# Shaping a minibinder for a Phytophthora NmrA-like protein

The target is an NmrA-like domain-containing protein from Phytophthora.

Target sequence: MAYGVKVTEGPNVTKKEVQDLLTQHQIPFTIFYTGLFAEFLPFFLDFHYDEGYMNVVGKGETAFSITARTDVGRFLAHVLSTAPKSALEGAKIPFEAERLSPLQIRDLVEKKLNKKIKIRHADYEENKKKFDTDFAAFLTTLFEEGRGVAGTEQEVHESVAKFFPDWNPAKYESFIA

Starting minibinder: MKSKEEEIVEKIRKLLKKGKSKEPVLKVTPPGSKRPLVVLIDSPDISDPDAEEIVASIVEELR

In silico complex, binder last:
């Protein structure tokens, strides 16, 4: 099951169709679940650290998964080159470097940049109305609904411990500038 | 001549493109296996440059 997005709506209908097709034809597959990429996070979520504000849908208390793209590559390469075939075929492997809410990100940004960041709250219901026509609205709606995580905290912890216990990914703070 | 697996991977890539998903679909043969494994990456947001960077990182780490 894809974490953070309902299987029967939007782009996830296509994801379900892909998995069903692979299963139907008995083609072995592995799915890696990840969240948002650290390098472009402010751009995709409409956070404007330079200008001293963040546009946040809803209360901003819902955490989502964050991993740098190169750490995604390192995780996949390690797992695919070291895990036995039996652990990979049919596996659904969630992973994340970190999970943070928008308000936690605000706190990290204020501390690192030594400046105040104003939260500009956007209404959840108004944002949701644009869900089908505006990708930024789609993404931020899903994240506020708790659908931006790679898996549960326990699932992610167990998965990383099983597949790459020495994975030492960068934290989002190192990308704040 | 395409194998069955190659046919299905091509169909999957077409389905992802039609659904406007930019998630990469990889074929990898893990150590000790004679059969390729299809690898999917599920992300809430992935652009063409993101997909290219991730694939490049995987290739470099496997080198």
């Amino acid at each position: 099951m894809a974490y953070g997005v309902k299987v029967t709506e939007g782009p996830n209908v296509t994801k379900k169709e892909v998995q069903d097709l692979l299963t139907q034809h008995q083609i072995p597959f592995t799915i890696f679940y990840t969240g948002l990429f650290a390098e472009f996070l402010p751009f995709f979520l409409d956070f404007h650290y330079d200008e001293g504000y963040m546009n946040v849908v809803g209360k901003g208390e819902t955490a989502f998964s964050i991993t740098a793209r190169t750490d995604v590559g390192r995780f996949l390469a390690h797992v695919l080159s070291t895990a036995p075939k039996s652990a990979l075929e049919g596996a659904k492997i969630p992973f994340e470097a970190e999970r943070l809410s928008p308000l936690q990100i605000r706190d990290l940004v204020e501390k690192k940049l030594n400046k105040k960041i104003k939260i500009r709250h956007a209404d959840y219901e108004e944002n949701k109305k644009k869900f089908d026509t505006d990708f930024a609205a789609f993404l931020t709606t899903l994240f506020e609904e708790g659908r931006g995580v790679a898996g549960t905290e326990q699932e992610v912890h167990e998965s990383v411990a099983k597949f790459f216990p020495d994975w030492n990914p960068a934290k989002y703070e190192s990308f704040i500038a | 001549m395409k194998s069955k697996e190659e046919e299905i991977v091509e169909k999957i890539r077409k389905l992802l493109k039609k659904g406007k998903s930019k998630e990469p679909v990889l074929k990898v043969t893990p150590p000790g296996s004679k059969r390729p494994l299809v690898v999917l990456i599920d992300s809430p947001d992935i652009s063409d440059p993101d997909a290219e960077e991730i694939v490049a990182s995987i290739v470099e780490e496997l080198r």

Every structure here is a computed model, and every binding outcome is a prediction rather than a measurement.

## The first helix and second strand

The first candidate makes the binder changes E5L+K11R+L40I. E5 rests against target I27, K11 against target L21, and strand residue L40 against target V18 and I31.

It is predicted to bind worse, so the starting design remains the template, the best design so far. I40 keeps its backbone hydrogen bonds to target T30 and F32 but loses V18, perhaps because isoleucine's shape suits this spot less well.

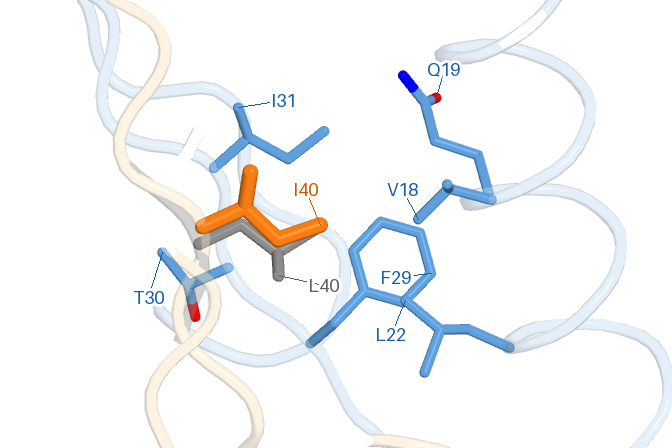
L40I near target V18 and I31, with the old side chain gray, the new one orange and target residues blue. Dashes in these pictures mark polar contacts in a single prediction; the text counts only contacts that most of the models share.

Next is S33N+V38L+D42R+D50E. S33 grazes target K85, and V38 meets target L22 and F29. D42 and D50 form salt bridges with target K15 and R69, respectively.

The predicted effect is negative, and the binder cannot be placed reliably. Arginine beside target K15 could turn attraction into repulsion, though any of the changes may contribute.

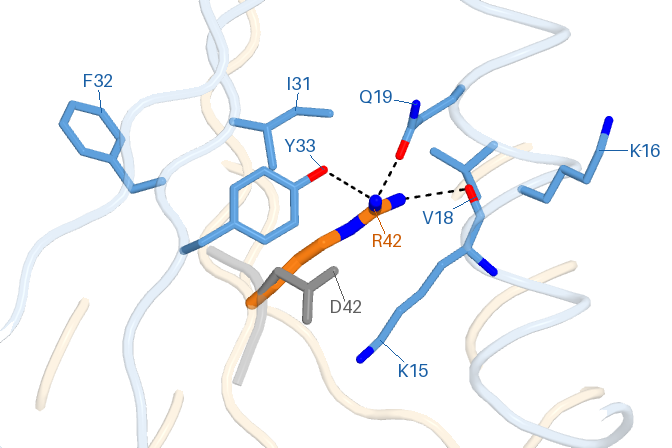
D42R with target K15, I31 and Y33.

I8F+L15F+E23Y+I58V touches both helices. I8 sits among target L21, H25 and I27, while L15 skims the same target helix. E23 pairs with target K15, and I58 meets target G73 and L76.

This candidate is predicted to bind worse. The binder shifts, carrying F8 over to target A77, and Y23 hydrogen-bonds to target Q19. A ring at position 8 may be too bulky for the original site.

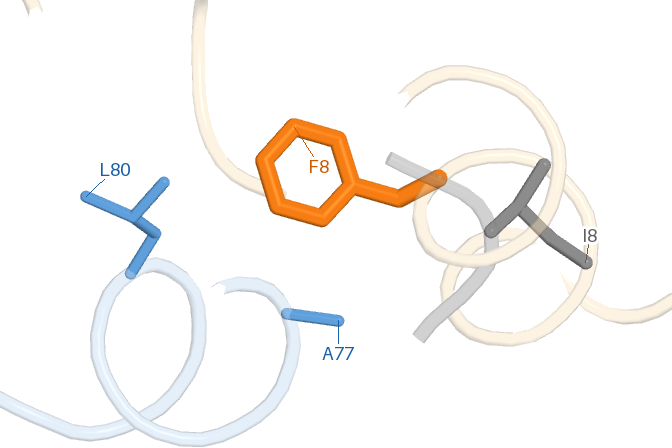
I8F near target A77 and L80, with the old binder laid onto the new pose.

## The loops and second helix

In P44N+D45L+I54Y, the original residues all touch aromatic rings. P44 meets target G35 and F143, D45 meets target F44, F135 and L139, and I54 meets target F37, R69 and V72.

The combination is predicted to be deleterious. N44 hydrogen-bonds to target K15, while L45 reaches only target G35 and Y54 only target R69. Withdrawal from the aromatic patch is a plausible cost.

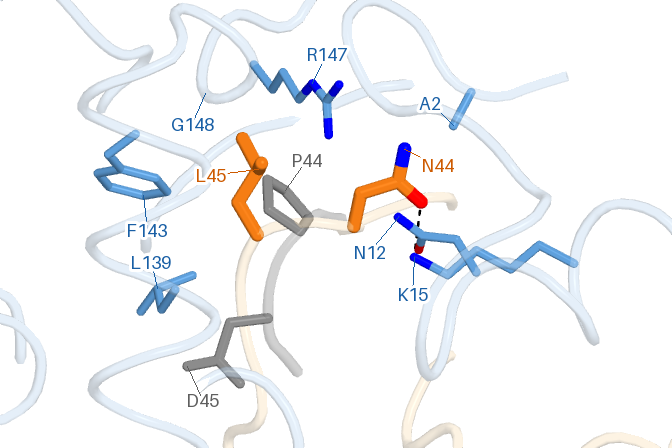
P44N+D45L near target K15, L139 and F143, with the old binder laid onto the new pose.

P44Y+I54S+E61S revisits the same proline and isoleucine, and adds E61, which lies against target R74 and A77.

Predicted binding is worse. Y44 makes extensive contact with target G35, L139, F143 and the R147 backbone, but S54 loses target F37 and V72, and S61 has no lasting partner. The losses along the helix may outweigh the loop's gains.

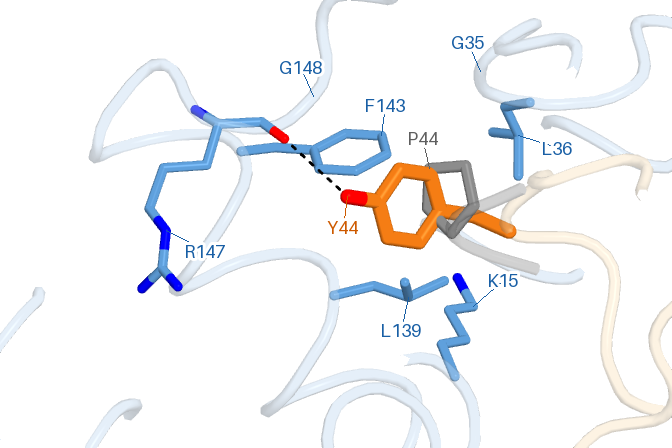
P44Y among target G35, L139, F143 and R147.

L37Y+I46M+E61L follows. L37 touches target P28, F29, L88 and E89, I46 touches target F37, and E61 lies on target R74 and A77.

The predicted effect is negative. Y37 adds hydrogen bonds to target T30 and the backbone of L88 and E89, while M46 and L61 keep their partners. However, binder V28 and P31 lose target L80 and S81, suggesting that tyrosine displaces its neighbors.

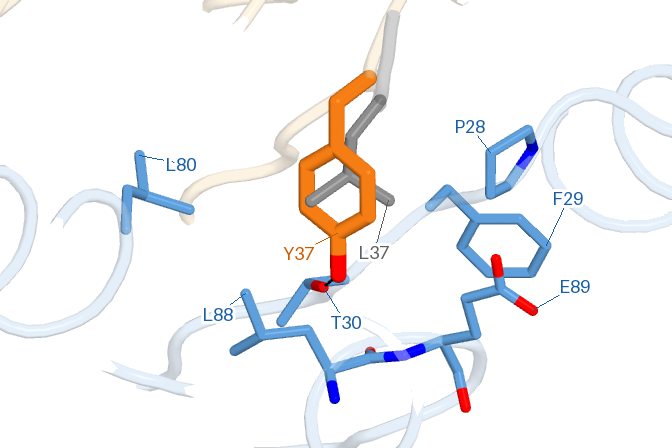
L37Y beside target P28, T30, L88 and E89.

In R35K+V38N+L62A, the original R35 hydrogen-bonds to the target Q26 backbone, and L62 touches target A77. V38 covers target L22 and F29 while pairing with the target's strand.

This set is predicted to bind worse. K35 and A62 make only glancing contact, and N38 loses target L22 and the backbone bond to P28. A polar amide probably suits this greasy site poorly.

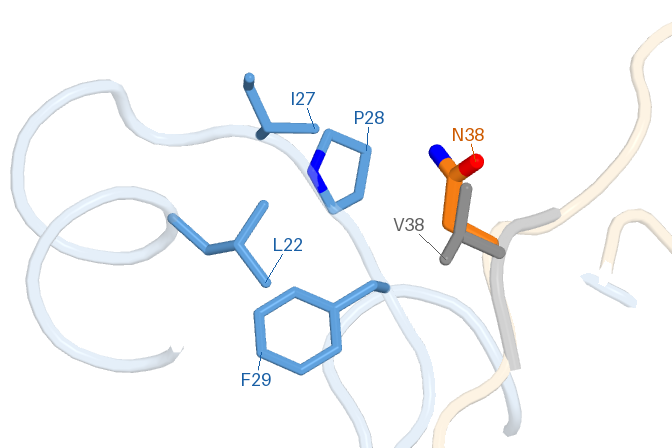
V38N with target L22, P28 and F29.

I41W+P44L+I54V alters I41, which rests on target L76, along with P44 by target F143 and I54 by target F37 and V72.

It is predicted to be strongly deleterious. No dependable pose emerges, so contacts cannot explain the result, although tryptophan might overfill the space at position 41.

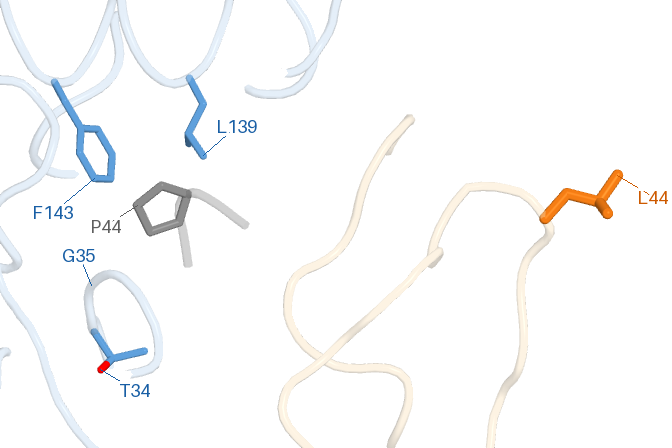
P44L near target G35 and F143, with the variant laid onto the template's pose.

With L15M+S33A+L40F+D45E, the old contacts range from light to firm. L15 brushes target T14, E17 and L21, and S33 brushes target K85. L40 meets target V18 and I31, and D45 meets target F44, F135 and L139.

The candidate is predicted to bind worse. Yet M15 settles on target E17 and V18, F40 adds target L22 and F29, and the other positions keep their partners. These richer contacts do not explain the outcome.

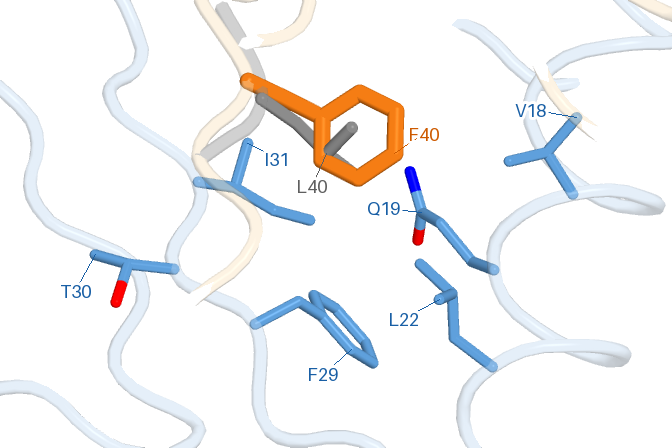
L40F among target V18, L22, F29 and I31.

## The helix faces and the patch around target F37

G19K+E23Q+S57Y replaces a glycine that grazes target T14, a glutamate paired with target K15, and a serine hydrogen-bonded to the target T70 backbone.

The predicted effect is positive, and this becomes the template. K19 forms a salt bridge with target E17, Q23 stays against target K15 without a charge pair, and Y57 lies over target G73 and R74. Glycine leaves room for a flat ring, so both the tyrosine and the new bridge plausibly help.

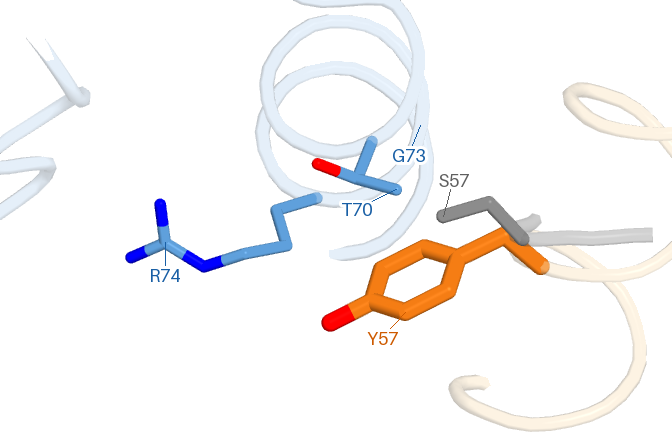
S57Y beside target T70, G73 and R74.

Next comes E7K+S43A+I46M+D50V. E7 has no stable partner, S43 hydrogen-bonds with target K15 and G35, and both S43 and I46 touch target F37. D50 bridges to target R69 while lying against F37 and F40.

This candidate is predicted to bind far better, and all its changes carry forward. K7 remains free, A43 and M46 touch target F37, and V50 keeps the aspartate's neighbors without the salt bridge. Removing polar groups from an aromatic patch likely makes it cheaper to bury, though no change is tested alone.

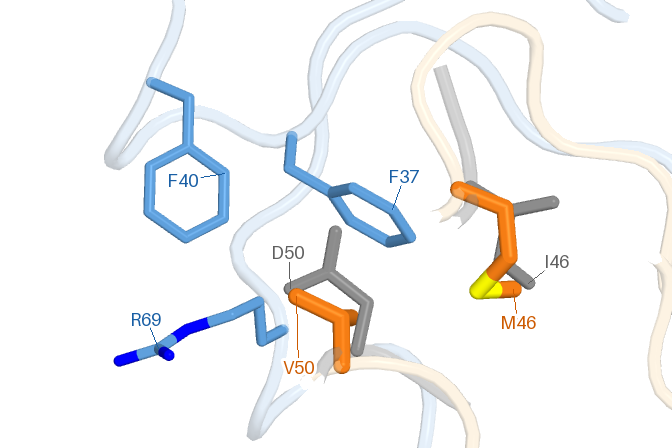
I46M+D50V with target F37, F40 and R69.

S33A+L37I+I54L is a set of conservative changes. S33 skims target K85, L37 contacts target L88 and E89, and I54 contacts target F37 and V72.

It is predicted to be beneficial and becomes the template. A33 and I37 both rest against target K85, while I37 and L54 retain the earlier partners. A closer fit around that lysine may account for the gain, but S33A also appeared in a less favored candidate, so it guarantees nothing.

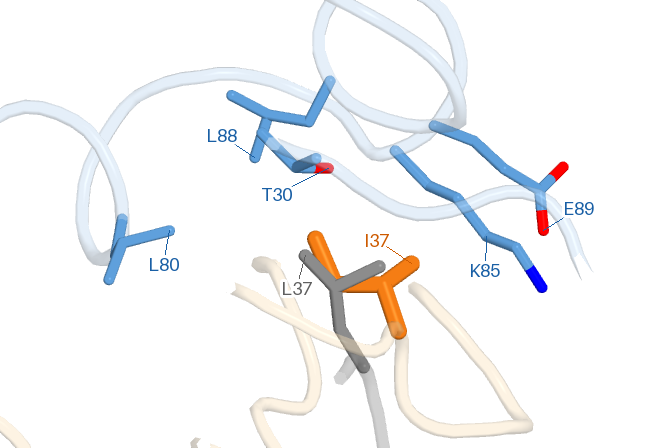
L37I near target K85, L88 and E89.

## The center and rim of the interface

In K11E+K19R+V39D+L62N, the original K11 touches target L21, and K19 pairs with target E17. V39 sits against target F32 and L80, and L62 against target L80 and S81.

The predicted effect is strongly negative, and the model finds no reliable placement. Burying an aspartate at position 39 is a likely cause, though this rests on chemistry alone.

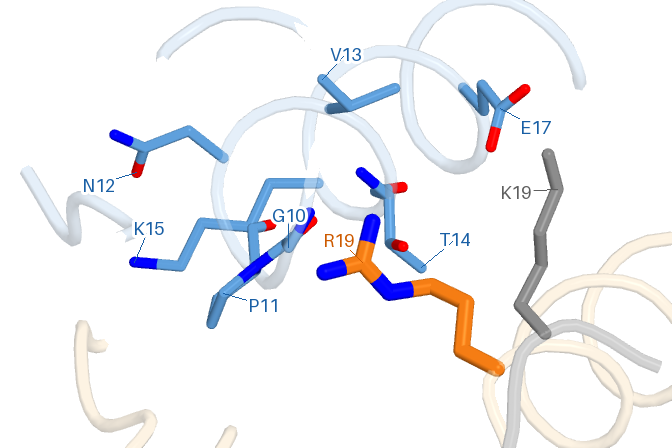
K19R near target T14 and E17, with the variant laid onto the template's pose.

L15I+A51G+E61L changes L15, next to target E17, and E61, next to target A77. A51 has no consistent target contact.

This one is predicted to bind worse. I15 only grazes target L21, L61 keeps target A77, and binder V50 loses target R69. Glycine may also loosen the second helix.

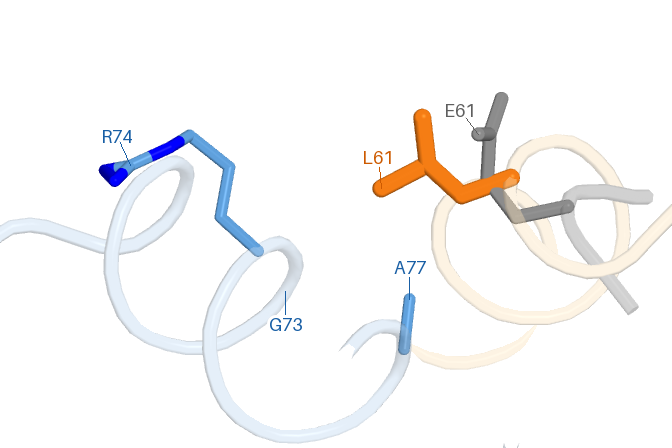
E61L with target G73, R74 and A77.

L16A+V50M+I58V resizes hydrophobic residues. L16 touches target V18, V50 touches target F37, F40 and R69, and I58 touches target L76.

Predicted binding is far worse. A16 loses its contact, M50 trades target R69 for F44, and V58 still reaches target L76. The shorter side chains may leave gaps, and methionine may be too long for its site.

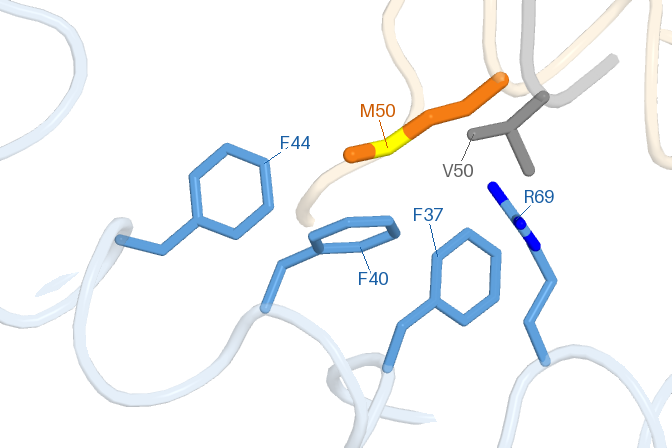
V50M among target F37, F40, F44 and R69.

In E5L+K19I+P31L, the original E5 lies near the like charge of target E89, K19 bridges to target E17, and P31 rests on target S81 and T82.

The combination is predicted to be highly deleterious. L5 finds target I27, but I19 gives up the bridge to touch target T14, and L31 scarcely reaches target S81. Losing both the charge pair and proline's rigidity could outweigh any relief from repulsion.

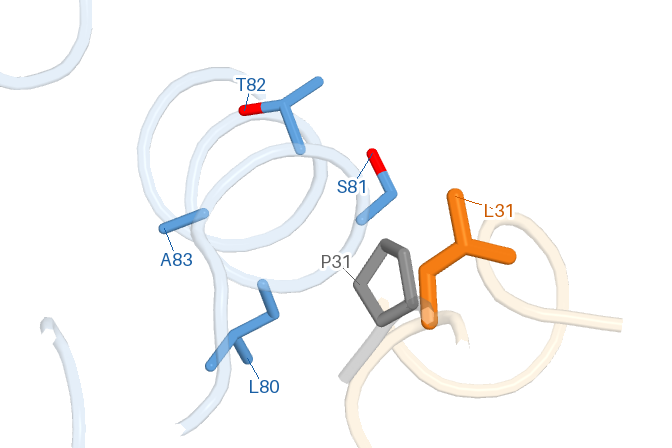
P31L beside target S81 and T82.

## What this target asks of a binder

The best design carries E7K+G19K+E23Q+S33A+L37I+S43A+I46M+D50V+I54L+S57Y and is predicted to bind far better than the start, with a confidently modeled interface.

Final sequence: MKSKEEKIVEKIRKLLKKKKSKQPVLKVTPPGAKRPIVVLIDAPDMSDPVAEELVAYIVEELR

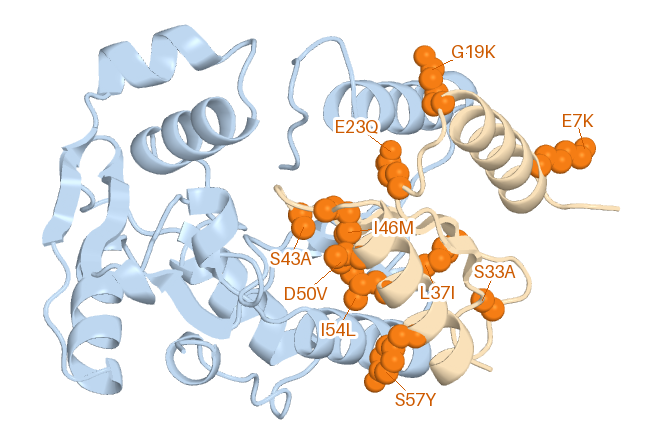
The final complex, with the target pale blue, the binder pale orange and side chains that differ from the start as orange spheres.

Because the changes came in groups, preferences at single positions are inferences. The predictions favor a binder strand that pairs with the backbone of target T30, F32 and T34. Along it, binder V38, V39, L40 and I41 supply moderately sized hydrophobic side chains, and D42 supplies an acid for target K15.

Around target F37 and F40, they favor the nonpolar binder residues A43, M46, V50 and L54, with P44 retained in the loop. On the binder's helices, I8, L16, I58 and L62 provide aliphatic contacts, Y57 covers target G73, and K19 offers a positive charge to target E17. Binder P31, A33 and I37 fit compactly along the stretch from target S81 to E89.

The predictions disfavor candidates that put polar groups at binder positions 38 or 39, reverse the charge at 42, add rings at 8, 37, 40, 41 or 54, or trim the helices' hydrophobic residues. Matching the shape and polarity of each site appears to matter more than adding contacts.